# Antibody Fv variants against a Photorhabdus luminescens protein

The target is the protein listed as Photorhabdus luminescens subsp. laumondii TTO1 complete genome segment 9/17.

Target sequence (residues written without a prefix): MPTNNSNNKETNMISTNFKIFLNPNQAIEAYKNGNIAIPIRWRSIAIKNNGQAAMRVLNFWASPFGEYEFYNSIDVWPGETKILNAPPNAVYYYRITAVNLDATLTTEAEFNWI

Starting Fv (heavy chain H: and light chain L:, each numbered sequentially): VH: QVQLVQSGAEVKKPGSSVKVSCKASGGNFVKYAYSWVRQAPGQGLEYLGYIYLKLRLINYNEKFKGRVTITADKSTSTAYMELSSLRSEDTAVYYCARLHVPYLVLNSKDDVWGQGTMVTVSS VL: DVVMTQSPLSLPVTLGQPASISCRSSQSVQDSDGDNWLNWFQQRPGQSPRRLIYKASNRDSGVPDRFSGSGSGTDFTLKISRVEAEDVGVYYCMQNLNLPLTFGQGTKLEIK

Predicted structure:
Amino acid sequence: MPTNNSNNKETNMISTNFKIFLNPNQAIEAYKNGNIAIPIRWRSIAIKNNGQAAMRVLNFWASPFGEYEFYNSIDVWPGETKILNAPPNAVYYYRITAVNLDATLTTEAEFNWI
Amino acid sequence: QVQLVQSGAEVKKPGSSVKVSCKASGGNFVKYAYSWVRQAPGQGLEYLGYIYLKLRLINYNEKFKGRVTITADKSTSTAYMELSSLRSEDTAVYYCARLHVPYLVLNSKDDVWGQGTMVTVSS
Amino acid sequence: DVVMTQSPLSLPVTLGQPASISCRSSQSVQDSDGDNWLNWFQQRPGQSPRRLIYKASNRDSGVPDRFSGSGSGTDFTLKISRVEAEDVGVYYCMQNLNLPLTFGQGTKLEIK
């Protein structure tokens, strides 16, 4: 057999690095992905805060037809790079939310999959 | 069943502060966002802010900048809203509510409101 | 802030007749998945608000099927197919896509 795709679930997840911008107090859906048919084990992601405000980054997962459940969060201060660990199990839907914790300052960040 | 029970009515003088409590029963207190909404007599609904202990988030409506403080005590399953520098236009019924905030809310089930707390500001 | 504008603000209705309330947002409340983060609340006289509709068109548990919601993006409608005496009260739309959460001005429904 020339390929072994059935045993390589982590490589079926194609994720491009991205950047976000956050206004004061803003919460955005920084990333979402999923598949009703097949659960996927998601990679951890590094967040580099290039702006002036502290931010919180949170991840959530969901089953088909279910609501999102919180997994983990990190706080990333201006100039810091921190890793948000993904759930250890395969999940059907995955969401990363980013929140600017400052009421007056903007911020921006780079998200790099590991 | 989740219930939100608020503290009793208050009469306050201008320039003072009020702190309203909201005790949650029948649920996992830290897993939900608890919002504060007010309604002046004969008027509509106005959002003040929320607290979400599990996610360690607090949000304030910028309209009330610096006057509103929202806290919670997980040991008593109680959320609090304090409004300072009271003015006559702050006379309102103050509600706590479990409101769904997308991207941050884990459960879109039941919408739950407290019974309201009348705060009257008069000299 | 997202401004929510309701019309009409006062809605006298004959018992048994249909009623319709409009809500317009100053910017889209639709997310990237196509979900509309628009809610309808009912406040009966002397009571706390109660959610009737979430995500524009989904009835909450225990809400009579004479209530229905529709719309997308910036324009939304709450319909009551046959108004009953218990429907008297004020109806609010609310968006929950963006902070701060914002409500329409309210529509007072009365039996004429």
């Amino acid at each position: 057999m020339p390929t072994n795709n059935s045993n390589n679930k982590e490589t079926n997840m194609i994720s491009t690095n991205f950047k976000i911008f956050l206004n004061p107090n803003q919460a955005i859906e920084a990333y979402k992905n999923g598949n009703i048919a097949i659960p996927i084990r998601w990679r951890s992601i590094a967040i580099k805060n290039n702006g002036q405000a502290a931010m919180r980054v949170l991840n959530f997962w969901a089953s088909p037809f279910g609501e999102y459940e919180f997994y983990n969060s990190i706080d990333v201060w201006p100039g810091e790079t921190k890793i948000l660990n993904a759930p250890p199990n395969a999940v059907y839907y995955y969401r990363i939310t980013a929140v600017n914790l400052d009421a007056t300052l903007t911020t921006e960040a780079e998200f790099n999959w590991i | 069943q989740v219930q939100l029970v608020q503290s009793g009515a208050e009469v306050k003088k201008p320039g003072s502060s009020v702190k309203v409590s909201c005790k949650a029963s029948g649920g996992n207190f830290v897993k939900y966002a608890y919002s504060w909404v007010r309604q002046a007599p004969g008027q509509g609904l106005e959002y003040l802010g929320y607290i979400y202990l599990k996610l360690r988030l607090i949000n304030y409506n910028e309209k009330f900048k610096g006057r509103v403080t929202i806290t919670a005590d997980k040991s008593t399953s109680t959320a609090y809203m304090e409004l300072s520098s009271l003015r006559s236009e702050d006379t309102a019924v103050y509600y706590c509510a479990r409101l769904h905030v997308p991207y941050l809310v884990l459960n879109s089930k039941d919408d739950v409101w407290g019974q309201g707390t009348m705060v009257t500001v008069s000299s | 802030d997202v401004v929510m504008t309701q019309s009409p603000l006062s809605l006298p209705v004959t018992l048994g007749q249909p009623a319709s309330i409009s809500c317009r947002s100053s910017q889209s409340v639709q997310d990237s998945d196509g979900d509309n983060w628009l809610n309808w609340f009912q406040q009966r006289p002397g009571q706390s608000p109660r959610r009737l509709i979430y995500k524009a068109s989904n009835r909450d548990s225990g809400v009579p099927d004479r209530f229905s919601g529709s719309g997308s993006g910036t324009d939304f409608t709450l319909k009551i197919s046959r108004v009953e005496a218990e429907d008297v009260g004020v109806y609010y739309c609310m968006q929950n896509l963006n902070l701060p959460l914002t409500f329409g001005q309210g529509t007072k429904l009365e039996i004429k």

All structures and binding effects described here are predictions, and none has been measured.

## Trial 1: H:Lys54Gln

With H:Lys54Gln in CDR-H2, predicted binding is improved over the starting design. Both side chains rest against the target's Phe70, so the contacts do not explain the gain, though a neutral amide may be cheaper to shield from water than a charged amine. This variant becomes the reference, the best design so far and the basis for the next trial.

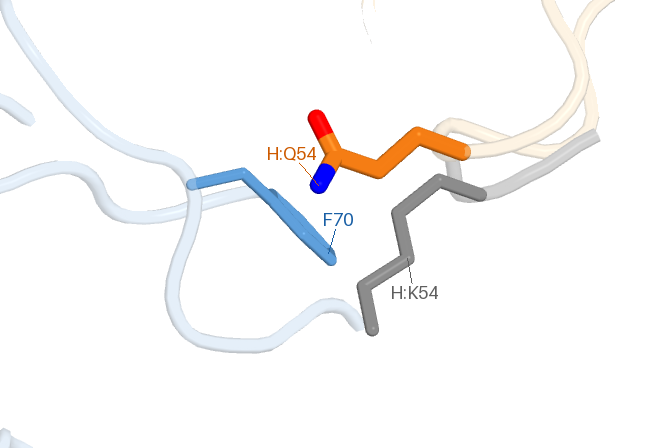
H:Lys54Gln beside target Phe70, with the old side chain in gray, the new one in orange and the target residue in blue. Only one of the repeated predictions is pictured each time, with dashes for its possible hydrogen bonds; a bond that most other predictions lack is treated as absent in the text.

## Trial 2: H:Leu106Gly

H:Leu106Gly in CDR-H3 is expected to enhance affinity. In the reference, leucine only grazes Glu67. Glycine lightly touches Glu67 and Tyr68, while H:Leu104 loses its packing against Thr97. With no substantial new contact, the benefit may come from reduced bulk or a freer loop backbone. The mutation is carried forward.

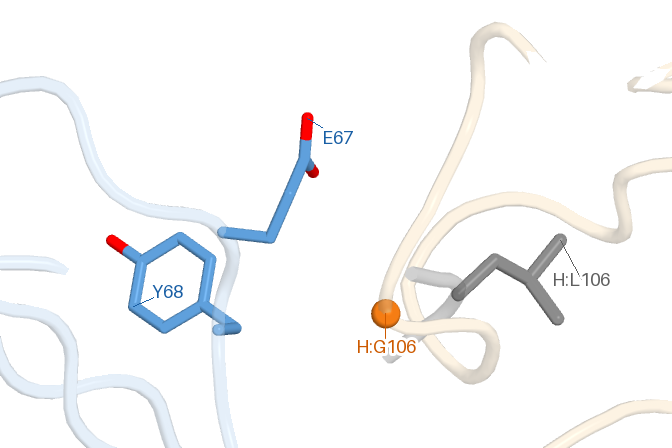
H:Leu106Gly with target Glu67 and Tyr68.

## Trial 3: H:Leu55Arg

After H:Leu55Arg in CDR-H2, predicted binding is much weaker. Leucine sits against Leu58, Phe60 and Phe70 and makes a backbone hydrogen bond to the target's Arg56. Arginine cannot be placed reliably, so its contacts are unknown, but its charge probably suits this hydrophobic patch poorly. The reference keeps leucine.

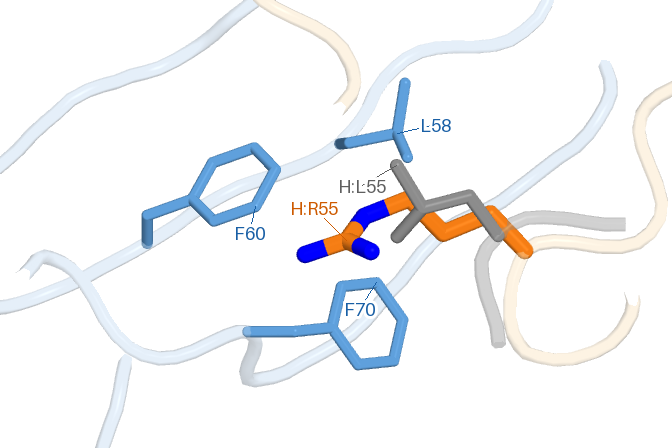
H:Leu55Arg with target Leu58, Phe60 and Phe70.

## Trial 4: H:Gly106Ile

The predicted effect of H:Gly106Ile is negative. Isoleucine brushes Glu67 but not Tyr68, and H:Leu104 regains its contact with Thr97, much as with leucine here. Both large aliphatic residues fare worse than glycine, which suggests that this part of the loop needs room or flexibility. Glycine stays.

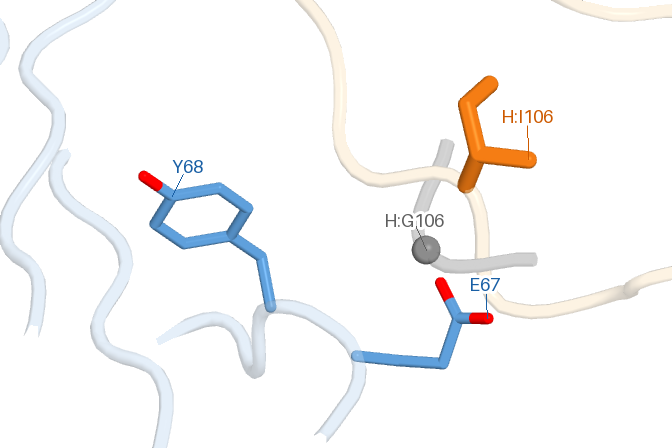
H:Gly106Ile near target Glu67 and Tyr68.

## Trial 5: H:Leu104Thr

With H:Leu104Thr in CDR-H3, computed binding goes down. Leucine's light contacts with Phe60, Arg95, Thr97 and Val99 give way to a backbone hydrogen bond to Arg95. H:Val105 gains packing against Phe60 and Tyr68, as does L:Asp33 against Lys32.

However, the target's Arg56 loses its backbone hydrogen bond with H:Leu55 and its packing with H:Leu57, and H:Glu62 no longer rests on Ala103. These losses may outweigh the gains. The mutation is dropped.

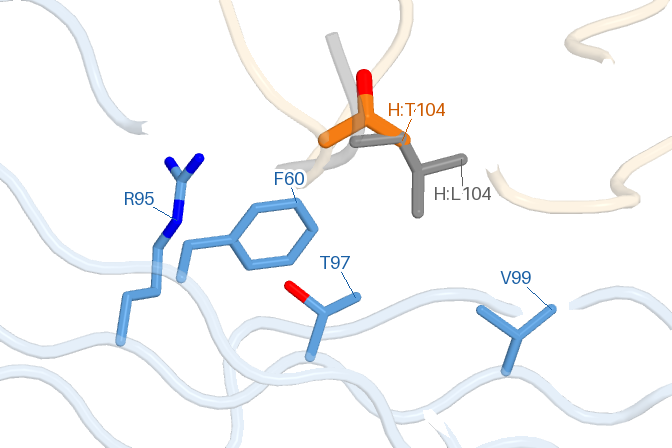
H:Leu104Thr with target Phe60, Arg95, Thr97 and Val99.

## Trial 6: H:Asn59Asp

H:Asn59Asp in CDR-H2 is expected to reduce affinity. Either residue only skims Asn25. Elsewhere, H:Val105 gains contacts with Phe60 and Phe70, and H:Glu62 loses its contact with Ala103. Since aspartate has nearly the shape of asparagine, the added negative charge is a plausible cause. The reference is unchanged.

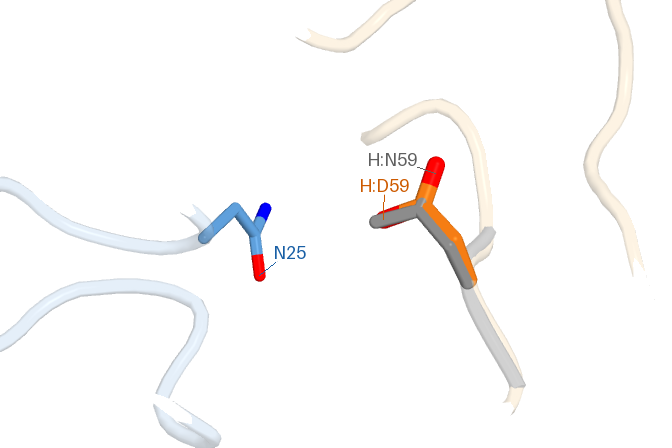
H:Asn59Asp beside target Asn25.

## Trial 7: H:Tyr103His

For H:Tyr103His in CDR-H3, predicted binding is reduced. Tyrosine lies across the target's strand residues Ala27, Ile28, Glu29 and Thr97, with a backbone hydrogen bond to Thr97. Histidine keeps that bond but packs only against Ile28. New contacts from H:Val105 to Phe60 and Tyr68 apparently do not make up for the smaller ring. Tyrosine is retained.

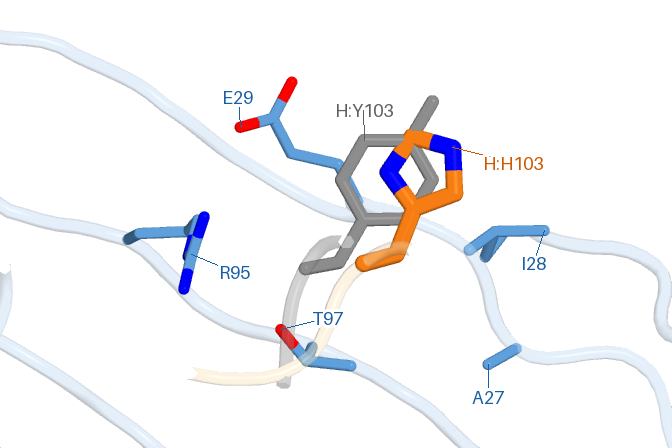
H:Tyr103His with target Ala27, Ile28, Glu29, Arg95 and Thr97.

## Trial 8: H:Tyr52Ile

With H:Tyr52Ile in CDR-H2, computed binding goes up. Neither residue contacts the target consistently, so the effect is probably indirect. H:Lys31 gains a salt bridge to Glu67 and H:Leu104 packs against Thr97 again, perhaps because replacing the ring lets neighboring loops settle differently. This variant becomes the reference.

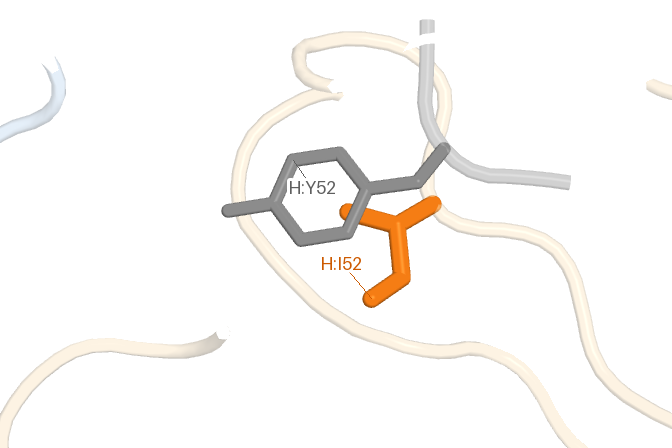
H:Tyr52Ile, with no target residue close enough to draw.

## Trial 9: H:Leu55Trp

The predicted effect of H:Leu55Trp is strongly negative. Like leucine, tryptophan contacts Leu58, Phe60 and Phe70 and makes the backbone hydrogen bond to the target's Arg56. Yet the salt bridge from H:Lys31 to Glu67 disappears. The target's Arg56 also loses its packing with H:Leu57 and its close approach to the like-charged H:Arg56. The larger ring may fit only by displacing the surrounding interface, and it is not kept.

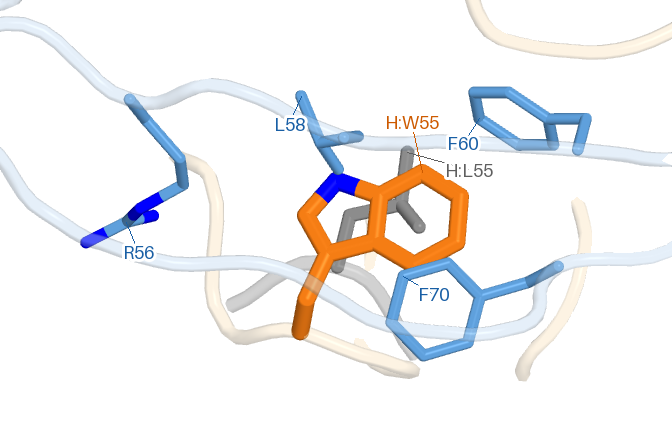
H:Leu55Trp with target Arg56, Leu58, Phe60 and Phe70.

## Trial 10: L:Asn98Asp

L:Asn98Asp in CDR-L3 leaves predicted binding essentially unchanged. Neither side chain has a lasting contact with the target, which may be why the charge is tolerated. H:Asn107 loses its packing against Glu67 at no clear cost. The reference keeps asparagine.

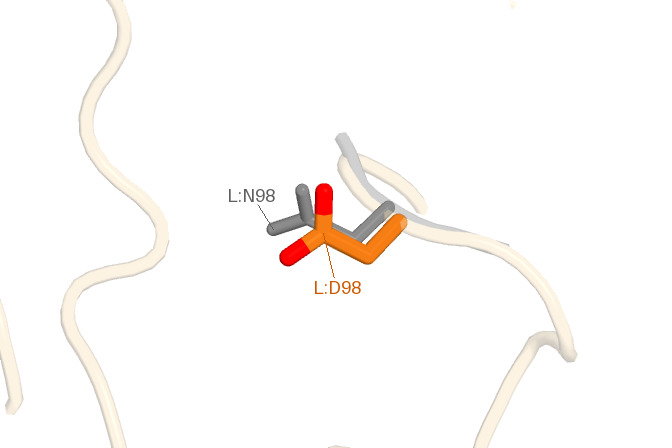
L:Asn98Asp, with no target residue near enough to show.

## Trial 11: H:Tyr103Ile

H:Tyr103Ile is expected to reduce affinity sharply. Isoleucine keeps the packing against Ile28 and Thr97 and the backbone hydrogen bond to Thr97, but contacts Ala27 in place of Glu29. H:Asn107 also loses its contact with Glu67. A branched aliphatic side chain seems a poor substitute for the long, flat ring, although the contacts do not explain the size of the drop. The mutation is discarded.

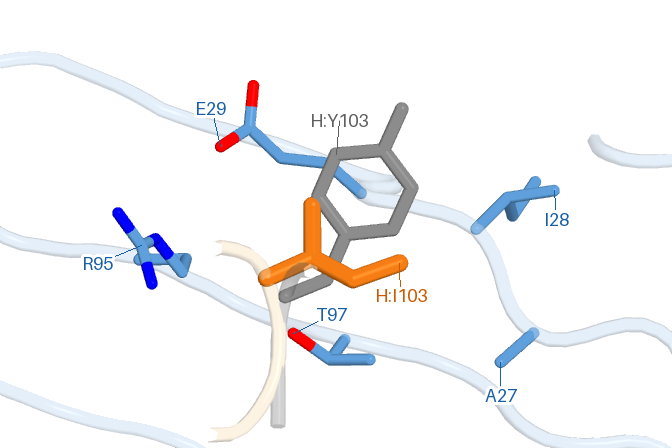
H:Tyr103Ile with target Ala27, Ile28, Glu29, Arg95 and Thr97.

## Trial 12: H:Leu55Glu

With H:Leu55Glu, computed binding goes down steeply. Glutamate retains the backbone hydrogen bond and the packing against Leu58 and Phe70, but loses Phe60. The surrounding interactions that vanish with tryptophan vanish here too, while H:Leu104 gains a contact with Ala27 and H:Val105 a backbone hydrogen bond to Arg95. Placing a carboxylate against nonpolar side chains is probably costly. Leucine stays.

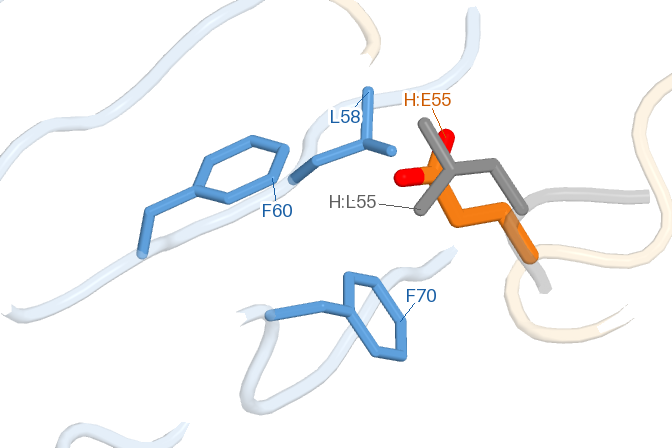
H:Leu55Glu with target Leu58, Phe60 and Phe70.

## Trial 13: H:Asn59His

The predicted effect of H:Asn59His is roughly neutral. Histidine, like asparagine, makes only glancing contact with Asn25. Tolerance of a larger, mostly uncharged residue supports the idea that aspartate's penalty comes from its charge. The reference stays as it is.

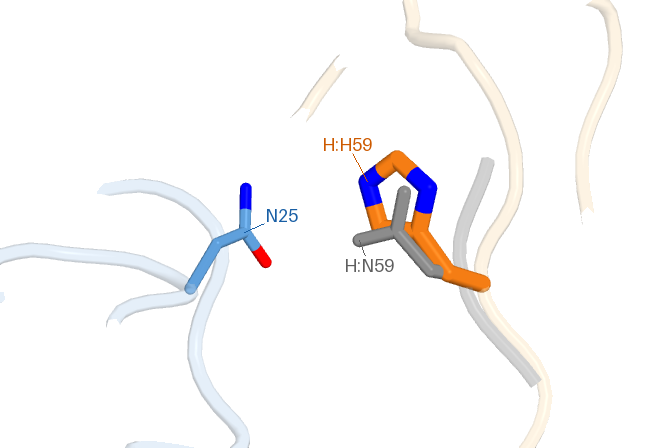
H:Asn59His beside target Asn25.

## Trial 14: H:Tyr103Gly

After H:Tyr103Gly, predicted binding is weaker. Glycine keeps the backbone hydrogen bond to Thr97 and adds one to Arg95, but the packing against Ile28, Glu29 and Thr97 is gone. The penalty is smaller than with isoleucine, so lost packing cannot be the whole explanation; flexibility and the extra bond may partly compensate. The reference retains tyrosine.

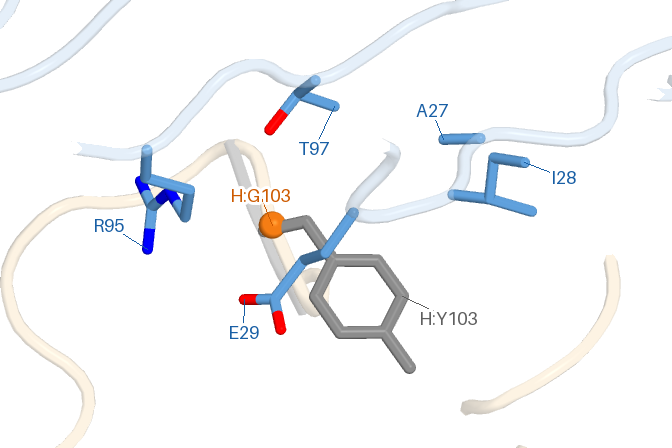
H:Tyr103Gly with target Ala27, Ile28, Glu29, Arg95 and Thr97.

## Trial 15: L:Asp33Ser

With L:Asp33Ser in CDR-L1, computed binding stays about the same. Aspartate forms a salt bridge to Lys32 but lies near the negatively charged Glu29. Serine hydrogen-bonds to Lys32, so the lost attraction and the relieved repulsion may cancel. The contact between H:Asn107 and Glu67 is also lost. The mutation is not adopted.

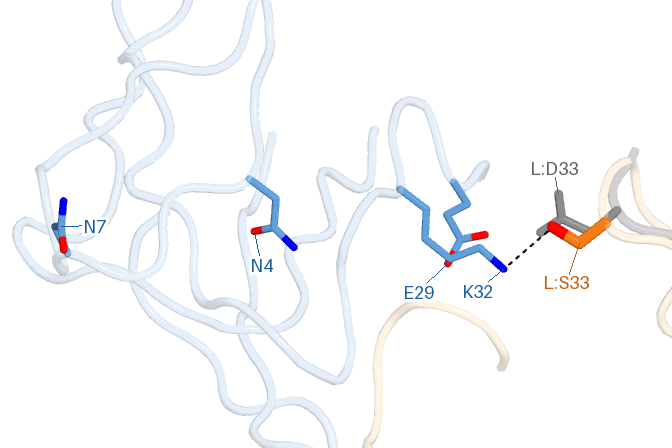
L:Asp33Ser with target Asn4, Asn7, Glu29 and Lys32.

## Final design and what the target favors

The best design combines H:Tyr52Ile, H:Lys54Gln and H:Leu106Gly. Its predicted binding is much stronger than that of the starting Fv, and its interface is modelled with confidence.

Final sequence: VH: QVQLVQSGAEVKKPGSSVKVSCKASGGNFVKYAYSWVRQAPGQGLEYLGYIILQLRLINYNEKFKGRVTITADKSTSTAYMELSSLRSEDTAVYYCARLHVPYLVGNSKDDVWGQGTMVTVSS VL: DVVMTQSPLSLPVTLGQPASISCRSSQSVQDSDGDNWLNWFQQRPGQSPRRLIYKASNRDSGVPDRFSGSGSGTDFTLKISRVEAEDVGVYYCMQNLNLPLTFGQGTKLEIK

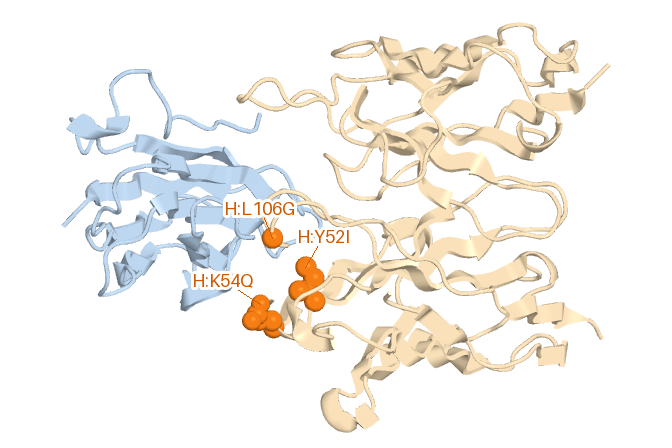
The whole final complex, with the target in pale blue, the binder in pale orange and the side chains that differ from the start as orange spheres.

The predictions favor two anchors on the target's strands. One is H:Leu55, a medium-sized hydrophobic side chain against Leu58, Phe60 and Phe70. The other is H:Tyr103, a large aromatic residue spanning Ile28, Glu29 and Thr97. H:Leu104 supports them against Thr97 and Val99, and H:Lys31 forms salt bridges to Glu67 and Glu69.

Around these anchors, the predictions prefer neutral H:Gln54 beside Phe70, small and flexible H:Gly106, and H:Ile52, which seems to act indirectly. They tolerate H:Asn59His, L:Asn98Asp and L:Asp33Ser without benefit. They weigh most heavily against a charged or much larger residue in place of H:Leu55 and against isoleucine in place of H:Tyr103. Less severely, they disfavor histidine or glycine at that tyrosine, a polar threonine for H:Leu104, an acidic residue for H:Asn59 and aliphatic bulk in place of H:Gly106.